# Mutating a nanobody against a Thiomicrospira ArsR regulator

The target is an ArsR family transcriptional regulator from Thiomicrospira, possibly a single domain of it.

Target sequence: MTNFWHSLPLDQLAAHGKVISDPVRLRLLTLLASQPSLCVCELVSATALGQSLISRHLAYLKRHGWVDAQRQGAWMHYQLITPLPLPIEPWLQAWQTHPDFVADFARLSAPTC

Starting nanobody: QVQLQESGGGLVQAGGSLTLSCAVSGLTSDRYVVGWFRQAPGKEREFVAAITINTGFTYYTDSVKGRFTISRDNAKNTVFLQMNSLKPEDTAVYYCAAEEGTSRSRWGHFGGNAYWGQGTQVTVSS

Folding the sequences together gives this model.
């Protein structure tokens, strides 16, 4: 595996660190890692947060190269871009046992999108 | 069309190890979950482990945690189940399954649109 982040300017590396320094974005990243893709409505339902807040964080993640959006039928679905800009996949795997993510995942049910 | 072929089953002594392989063809994207299920005679098919093709995210049923490892080699379109510290109760036909990412069922609950292999027998003797 090639670690492309070796060639990133320090400012860009620090900007990726800021991406993961927000609790809402950690929850979104963990949810998105645990599923092949999720739409906005599923992320809203799982987190029990407002749609405008979730959409703003998804736009932030997309702008920084962490997620992409694709149309699947009538709906836009988000997925992680792999490899991630920082190699935190093992952390996301480990964090899924955190009580807040367990609660998020419990609210994630059969697809509605 | 998605097709799945299991291999690597056989007879092994308790405490031994075995690696199952699932050759996967016909995936239309990296948006699949591939999983292993098993069915012992007279019992319902049960979930064992799953992996997301795009992120490599894994999940295990409690009875195999720490003993089994699921992995993937996307270049070879193959998913593996490394089974260590095998017990007689692990004896079953093991099935590989794949489901496209539009299904967001909880782990272990593949939907009716899942693709299934024919199975491979694993027998663990005492």
């Amino acid at each position: 595996m090639t670690n492309f982040w070796h060639s990133l300017p320090l400012d860009q590396l620090a900007a990726h660190g800021k991406v993961i320094s927000d609790p809402v974005r950690l929850r979104l990243l963990t949810l998105l890692a645990s599923q092949p893709s999720l739409c906005v409505c599923e992320l809203v339902s799982a987190t029990a947060l407002g749609q405008s807040l979730i959409s703003r964080h998804l736009a932030y993640l997309k702008r920084h190269g962490w997620v992409d959006a694709q149309r699947q039928g009538a709906w836009m679905h988000y997925q992680l871009i792999t490899p991630l800009p920082l190699p935190i996949e093992p952390w996301l795997q480990a964090w899924q046992t955190h009580p807040d993510f367990v609660a998020d995942f419990a609210r994630l049910s059969a697809p509605t999108c | 069309q998605v097709q799945l072929q299991e291999s690597g089953g056989g007879l092994v002594q308790a405490g031994g190890s075995l690696t199952l392989s699932c050759a996967v063809s016909g995936l239309t994207s990296d948006r699949y979950v591939v999983g292993w299920f098993r069915q012992a005679p007279g019992k319902e098919r049960e979930f064992v482990a799953a992996i997301t093709i795009n992120t490599g995210f894994t999940y295990y049923t409690d009875s195999v945690k720490g003993r089994f490892t699921i992995s993937r080699d996307n270049a070879k379109n193959t998913v593996f189940l490394q089974m260590n510290s095998l017990k007689p109760e692990d004896t079953a036909v093991y099935y590989c399954a794949a489901e496209e990412g539009t299904s967001r069922s909880r782990w272990g609950h593949f939907g009716g649109n899942a693709y299934w292999g024919q199975g491979t027998q694993v027998t663990v003797s005492s």

The site spans the target's helix and loop around A33 to S37, a strand carrying Q79, and a helix carrying Q93. The binder approaches with its three variable loops, CDR1 to CDR3, numbered sequentially along the chain rather than by an antibody scheme. All structures and effects on binding are computed, not measured, and reflect how a structure prediction model judges the interface.

Each round mutates the binder and compares it with the baseline, the best design so far.

## Round 1: T58W/G101D

Binder T58 in CDR2 hydrogen-bonds to target Q93 through side chain and backbone, while G101 in CDR3 grazes target P36 and S37. Would T58W/G101D hurt binding?

Result: Yes, it is predicted to hurt, and both mutations are dropped.

No reliable pose emerges. Tryptophan replaces a small hydrogen-bonding side chain with a bulky ring, and aspartate adds charge, so either could be responsible.

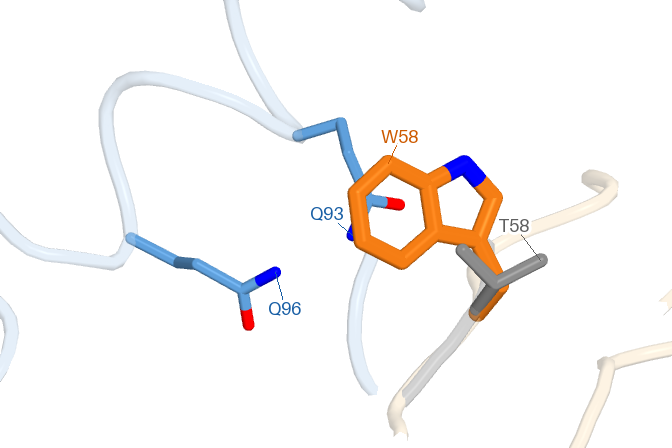
T58W near target Q93 and Q96, overlaid on the earlier pose, with the old side chain gray, the new one orange and target residues blue. The close-ups each come from a single predicted structure, whose polar contacts are dashed; a bond that most other predictions lack is treated as absent in the text.

## Round 2: Y32S

Binder Y32 in CDR1 only brushes target P36. Does Y32S give better affinity than the baseline?

Result: No, predicted affinity is about equal, so Y32 stays.

Serine brushes P36 too, suggesting that the ring contributes little. Elsewhere, the backbone of binder T58 gains a hydrogen bond to target Q96, and binder F57 loses touch with target L92.

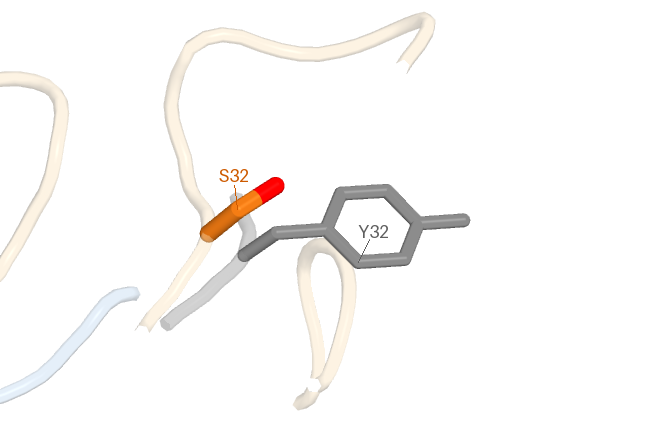
Y32S, with no target residue close enough to be drawn.

## Round 3: T58S

Binder T58 still holds its hydrogen bonds to target Q93. Gain, loss or no change from T58S?

Result: A predicted gain, and T58S enters the baseline.

Serine keeps those bonds and adds a backbone bond to target Q96, while binder T52 settles against target S34. Shedding a methyl group while keeping the hydroxyl may let CDR2 sit closer. The Q96 bond is an incomplete explanation, since it also appears with Y32S.

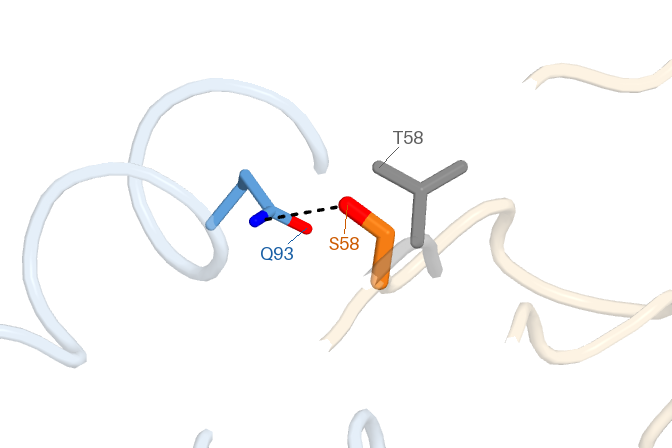
T58S beside target Q93.

## Round 4: T102L

Binder T102 in CDR3 makes glancing contact with target S37. Is binding lost with T102L?

Result: Yes, predicted binding declines sharply, and T102 stays.

The model cannot place the binder with confidence. So faint a contact does not explain this, though a larger, nonpolar side chain might crowd the target loop or reshape CDR3.

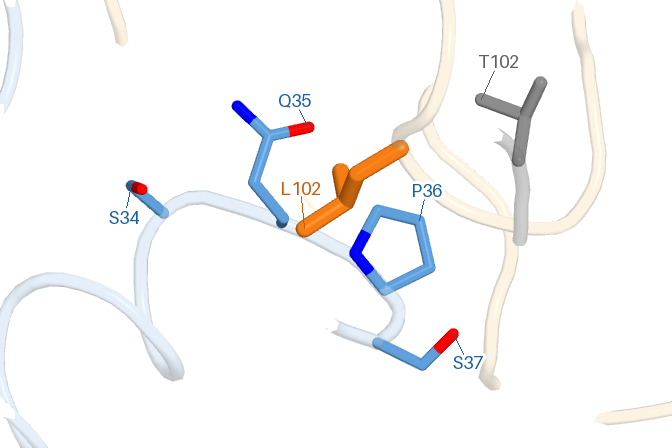
T102L overlaid on the earlier pose, near target S34, Q35, P36 and S37.

## Round 5: G101K

Binder G101 lies at the edge of target P36 and S37. How does binding shift, if at all, with G101K?

Result: It shifts downward in the prediction, so glycine stays.

Lysine skims the same residues and finds no salt bridge. Binder R31 trades its packing on target Q79 for a hydrogen bond to target S37, and binder T52 leaves target S34. The long side chain seems to disturb neighboring contacts while adding none of its own.

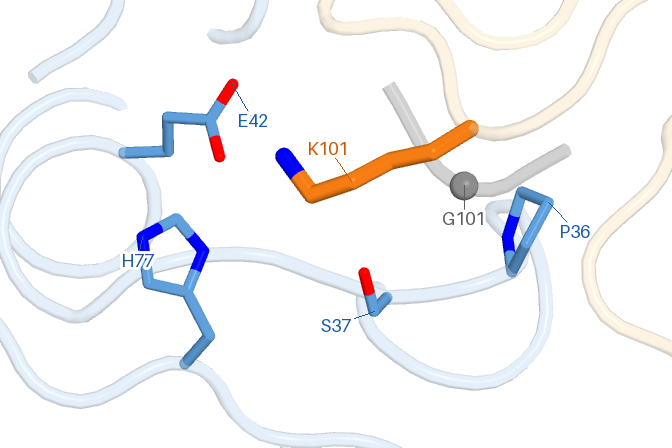
G101K with target P36, S37, E42 and H77.

## Round 6: R31L/F57S

Binder R31 in CDR1 rests on target Q79, and F57 in CDR2 lies across target A33, S34, L92, Q93, Q96 and F105. Is R31L/F57S a stronger or weaker binder than the baseline?

Result: It is predicted to be much weaker, and neither mutation is kept.

There is no dependable pose. Serine cannot cover the surface that phenylalanine does, which is a plausible cause, but leucine also removes a charge at position 31.

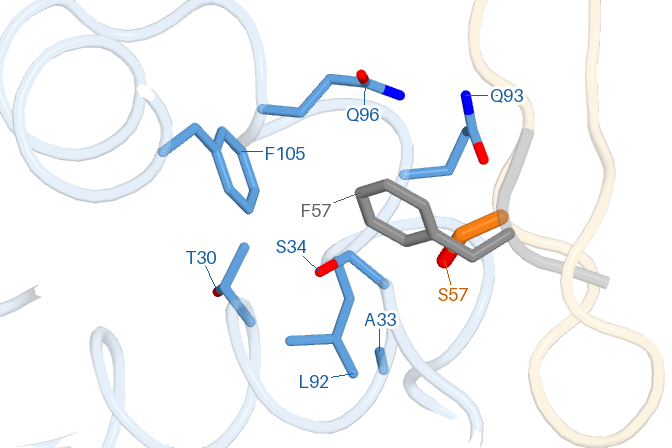
F57S overlaid on the earlier pose, among target T30, A33, S34, L92, Q93, Q96 and F105.

## Round 7: F57Q

Binder F57 bridges the target's helices, from A33 and S34 to L92, Q93 and Q96. Would F57Q hurt binding?

Result: Yes, it is predicted to hurt badly, so F57 stays.

Again the pose is unresolved, this time from a single mutation. Glutamine is flexible and polar, and this patch probably needs the flat, nonpolar face of a ring.

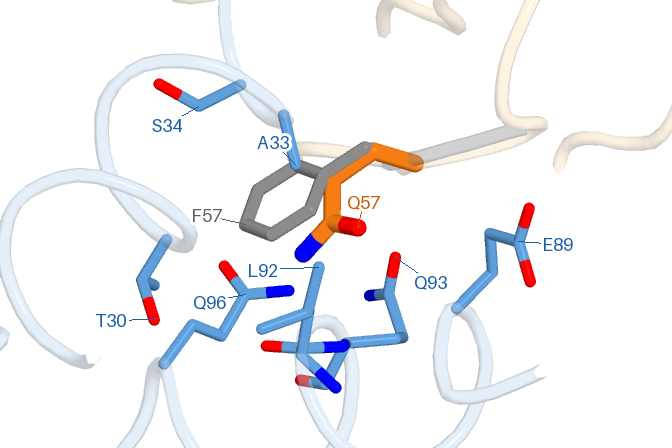
F57Q overlaid on the earlier pose, among target T30, A33, S34, E89, L92, Q93 and Q96.

## Round 8: R31K/T52V

Binder R31 leans on target Q79, and T52 in CDR2 sits against target S34 and Q35. Does R31K/T52V give better affinity than the baseline?

Result: Yes, far better predicted affinity, and both mutations join T58S.

K31 keeps the Q79 contact, and V52 extends its packing to target P36. Binder N54 also meets P36 and binder W107 meets target S34, although F57 slips off target L92. Valine swaps threonine's hydroxyl for a methyl, which should suit the nonpolar proline ring, but the two mutations share the credit.

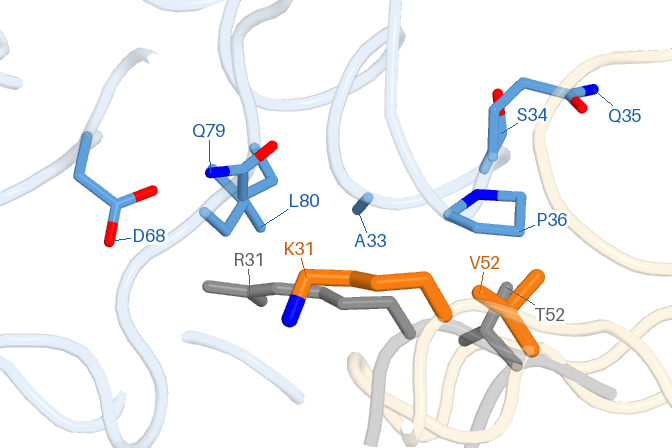
T52V and R31K with target A33, S34, Q35, P36, D68, Q79 and L80.

## Round 9: N54Q/F57Y

Binder N54 in CDR2 packs against target P36, hydrogen-bonds to its backbone, and bonds to target T82 through its own backbone. Binder F57 covers target A33, S34 and Q96. Gain, loss or no change from N54Q/F57Y?

Result: A large predicted loss, and the baseline stands.

Q54 keeps the T82 bond but leaves P36 for the backbone of target L80. Y57 additionally reaches target L92 and Q93, while binder V52 loses P36 and W107 loses S34. The longer amide may loosen the hold on P36, though tyrosine's hydroxyl could also cost something.

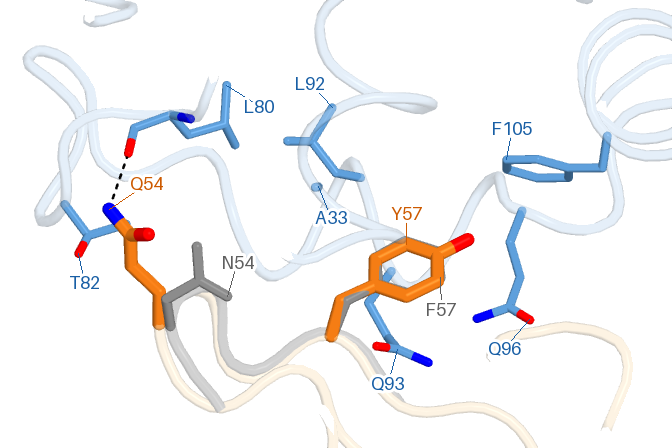
F57Y and N54Q with target A33, L80, T82, L92, Q93, Q96 and F105.

## Round 10: F57H/S58N

Binder F57 rests on target A33, S34 and Q96, and S58 hydrogen-bonds to target Q93 and Q96. Is binding lost with F57H/S58N?

Result: Yes, modelled binding declines, and both mutations are discarded.

H57 packs on target A33, S34, L92 and Q93 and bonds to Q96, but N58 retains only the backbone bond to Q93. Binder Y59 gains a bond to the S34 backbone, while binder V52 and W107 leave S34 and R106 leaves target S109. The new polar contacts apparently fail to repay these losses.

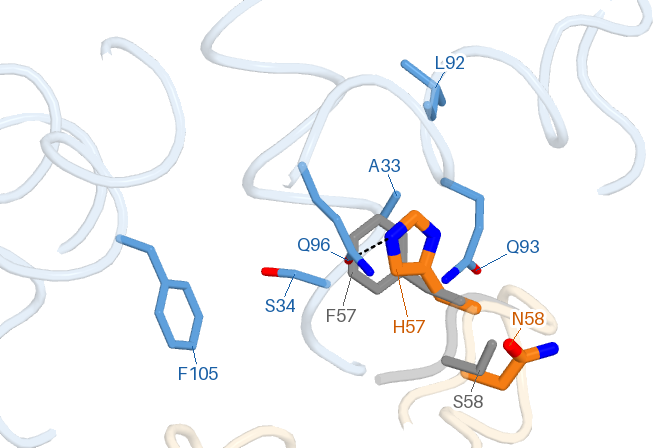
F57H and S58N with target A33, S34, L92, Q93, Q96 and F105.

## Round 11: K31R/S58T

Binder K31 lies against target Q79, and S58 bonds to target Q93 and Q96. How does binding shift when K31R/S58T restores both starting residues?

Result: It is predicted to shift downward, so K31 and S58 remain.

R31 adds a hydrogen bond to target Q70, T58 keeps serine's bonds, binder F57 regains target L92, and binder Y59 engages target S34. These extra contacts do not explain the decline, which does agree with the earlier preference for serine at 58.

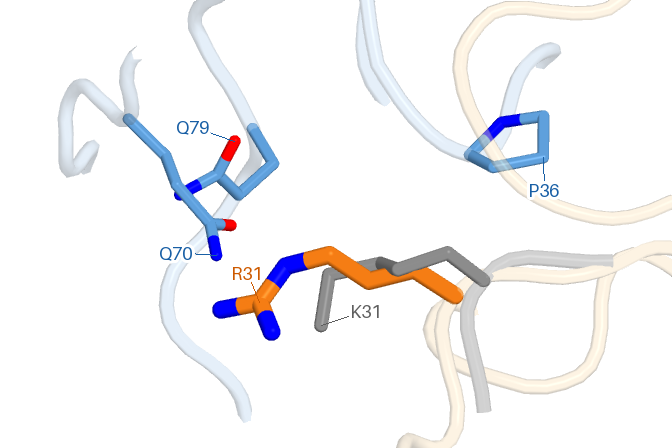
K31R with target P36, Q70 and Q79.

## Round 12: V52W/G101V

Binder V52 nestles against target S34, Q35 and P36, and G101 just reaches P36. Is V52W/G101V stronger or weaker than the baseline?

Result: Much weaker, by prediction, and neither mutation is kept.

No convincing pose is found. Tryptophan may be too large for valine's space, and a branched residue at 101 may restrict CDR3.

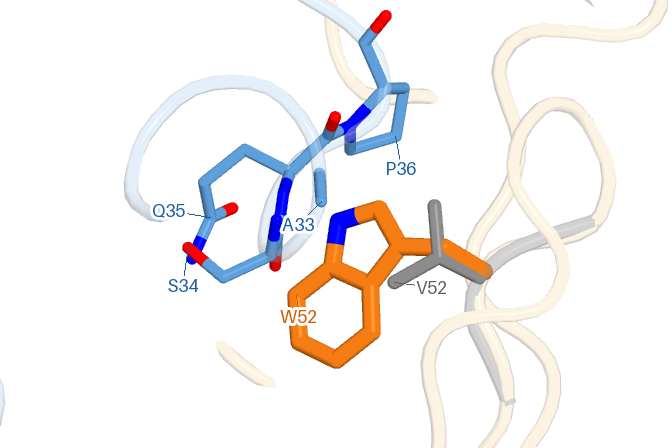
V52W overlaid on the earlier pose, near target A33, S34, Q35 and P36.

## Round 13: G101N

Binder G101 has only its faint contact with target P36. Would G101N hurt binding?

Result: Yes, a severe loss is predicted, and glycine stays.

The binder has no well-defined placement. The old contact cannot account for this, so glycine may matter for the shape of the loop.

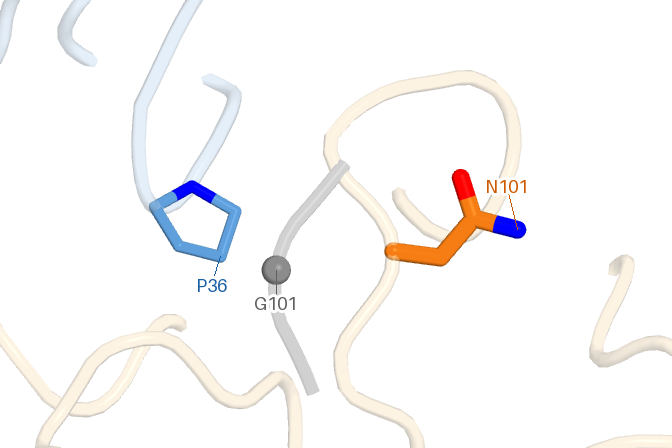
G101N near target P36.

## Round 14: N54Y

Binder N54 links target P36 and T82 through hydrogen bonds. Does N54Y give better affinity than the baseline?

Result: No, predicted affinity is poorer, and N54 stays.

Y54 lies along target Q79, L80 and T82 and bonds to the L80 backbone, while binder K31 loses Q79. Like glutamine, tyrosine abandons P36, suggesting that asparagine's short reach suits this spot.

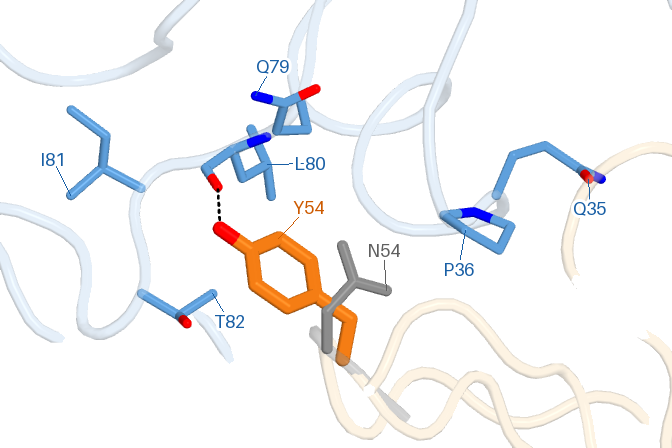
N54Y with target Q35, P36, Q79, L80, I81 and T82.

## Round 15: G101Y/S105K

In CDR3, binder G101 grazes target P36 and S105 grazes target Q35. Gain, loss or no change from G101Y/S105K?

Result: Essentially no predicted change, so the baseline stands.

Y101 packs against target H77. K105 lies on target Q35, L38 and L108 and forms a salt bridge with target E42. These contacts may offset a cost of replacing glycine, so position 101 can take a side chain, at least in this pairing.

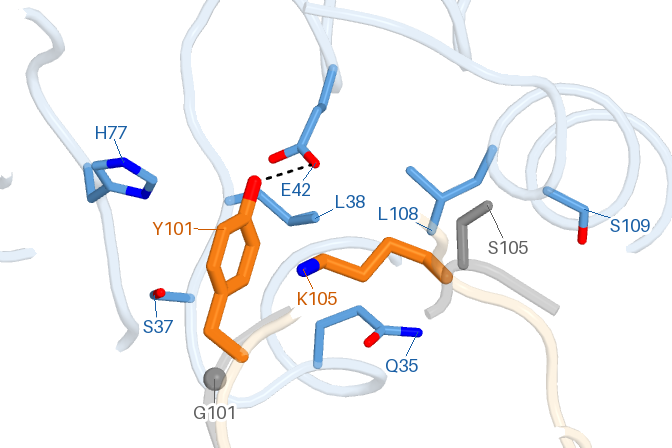
S105K and G101Y with target Q35, S37, L38, E42, H77, L108 and S109.

## Round 16: V33T/W107P

Binder V33 in CDR1 packs against target P36, and W107 in CDR3 against target S34 and F105. Is binding lost with V33T/W107P?

Result: No, binding is predicted to improve, and both mutations are kept.

T33 only brushes P36, P107 has no lasting target contact, and binder R106 leaves target S109. However, the backbone of binder G101 now hydrogen-bonds to target S37. Proline may stiffen CDR3 in a helpful shape, but its effect cannot be separated from threonine's.

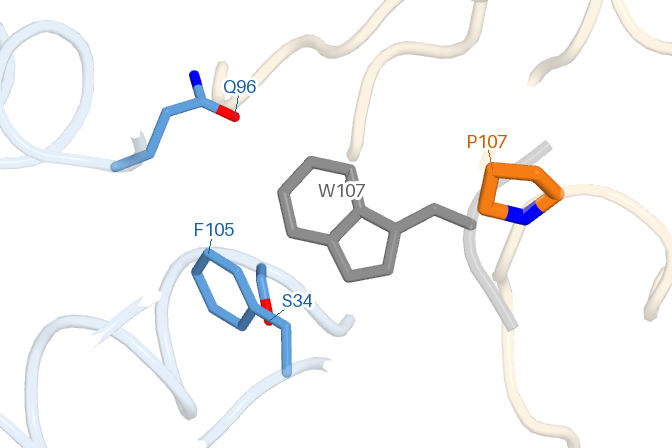
W107P with target S34, Q96 and F105.

## What the target wants

The best design carries R31K/V33T/T52V/T58S/W107P. It has a confidently modelled interface and is predicted to bind far better than the starting nanobody.

Final sequence: QVQLQESGGGLVQAGGSLTLSCAVSGLTSDKYTVGWFRQAPGKEREFVAAIVINTGFSYYTDSVKGRFTISRDNAKNTVFLQMNSLKPEDTAVYYCAAEEGTSRSRPGHFGGNAYWGQGTQVTVSS

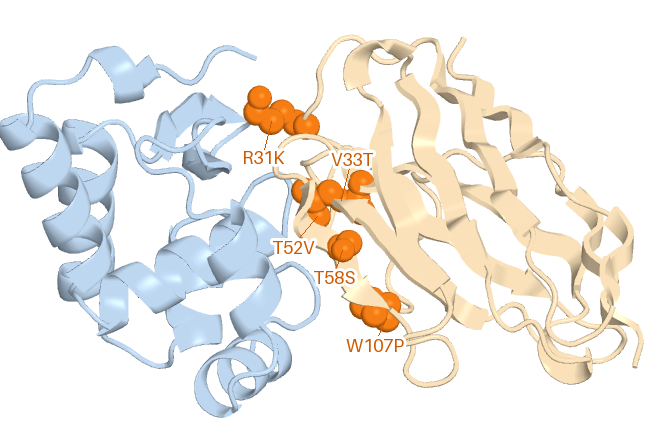
The final complex, with the target pale blue, the binder pale orange and the side chains that differ from the start as orange spheres.

The predictions favor an interface carried by the binder's CDR2. They point to a compact nonpolar V52 against target S34 to P36, a short amide at N54 bonding to the P36 backbone, and T55 bonding to the backbone of target A33. They also favor the F57 ring between the target's helices and a small hydroxyl at S58 beside target Q93. Around this core, binder K31 rests on target Q79 and the G101 backbone bonds to target S37, with T33 and P107 favored as a pair.

The same predictions argue against polar replacements for binder F57, larger residues at 54 or 58, and lysine or asparagine at 101. Leucine at 102 also fares badly, and tryptophan at 52 is suspect. Extra contacts alone are a poor guide here, since several variants gain them without any gain in predicted binding.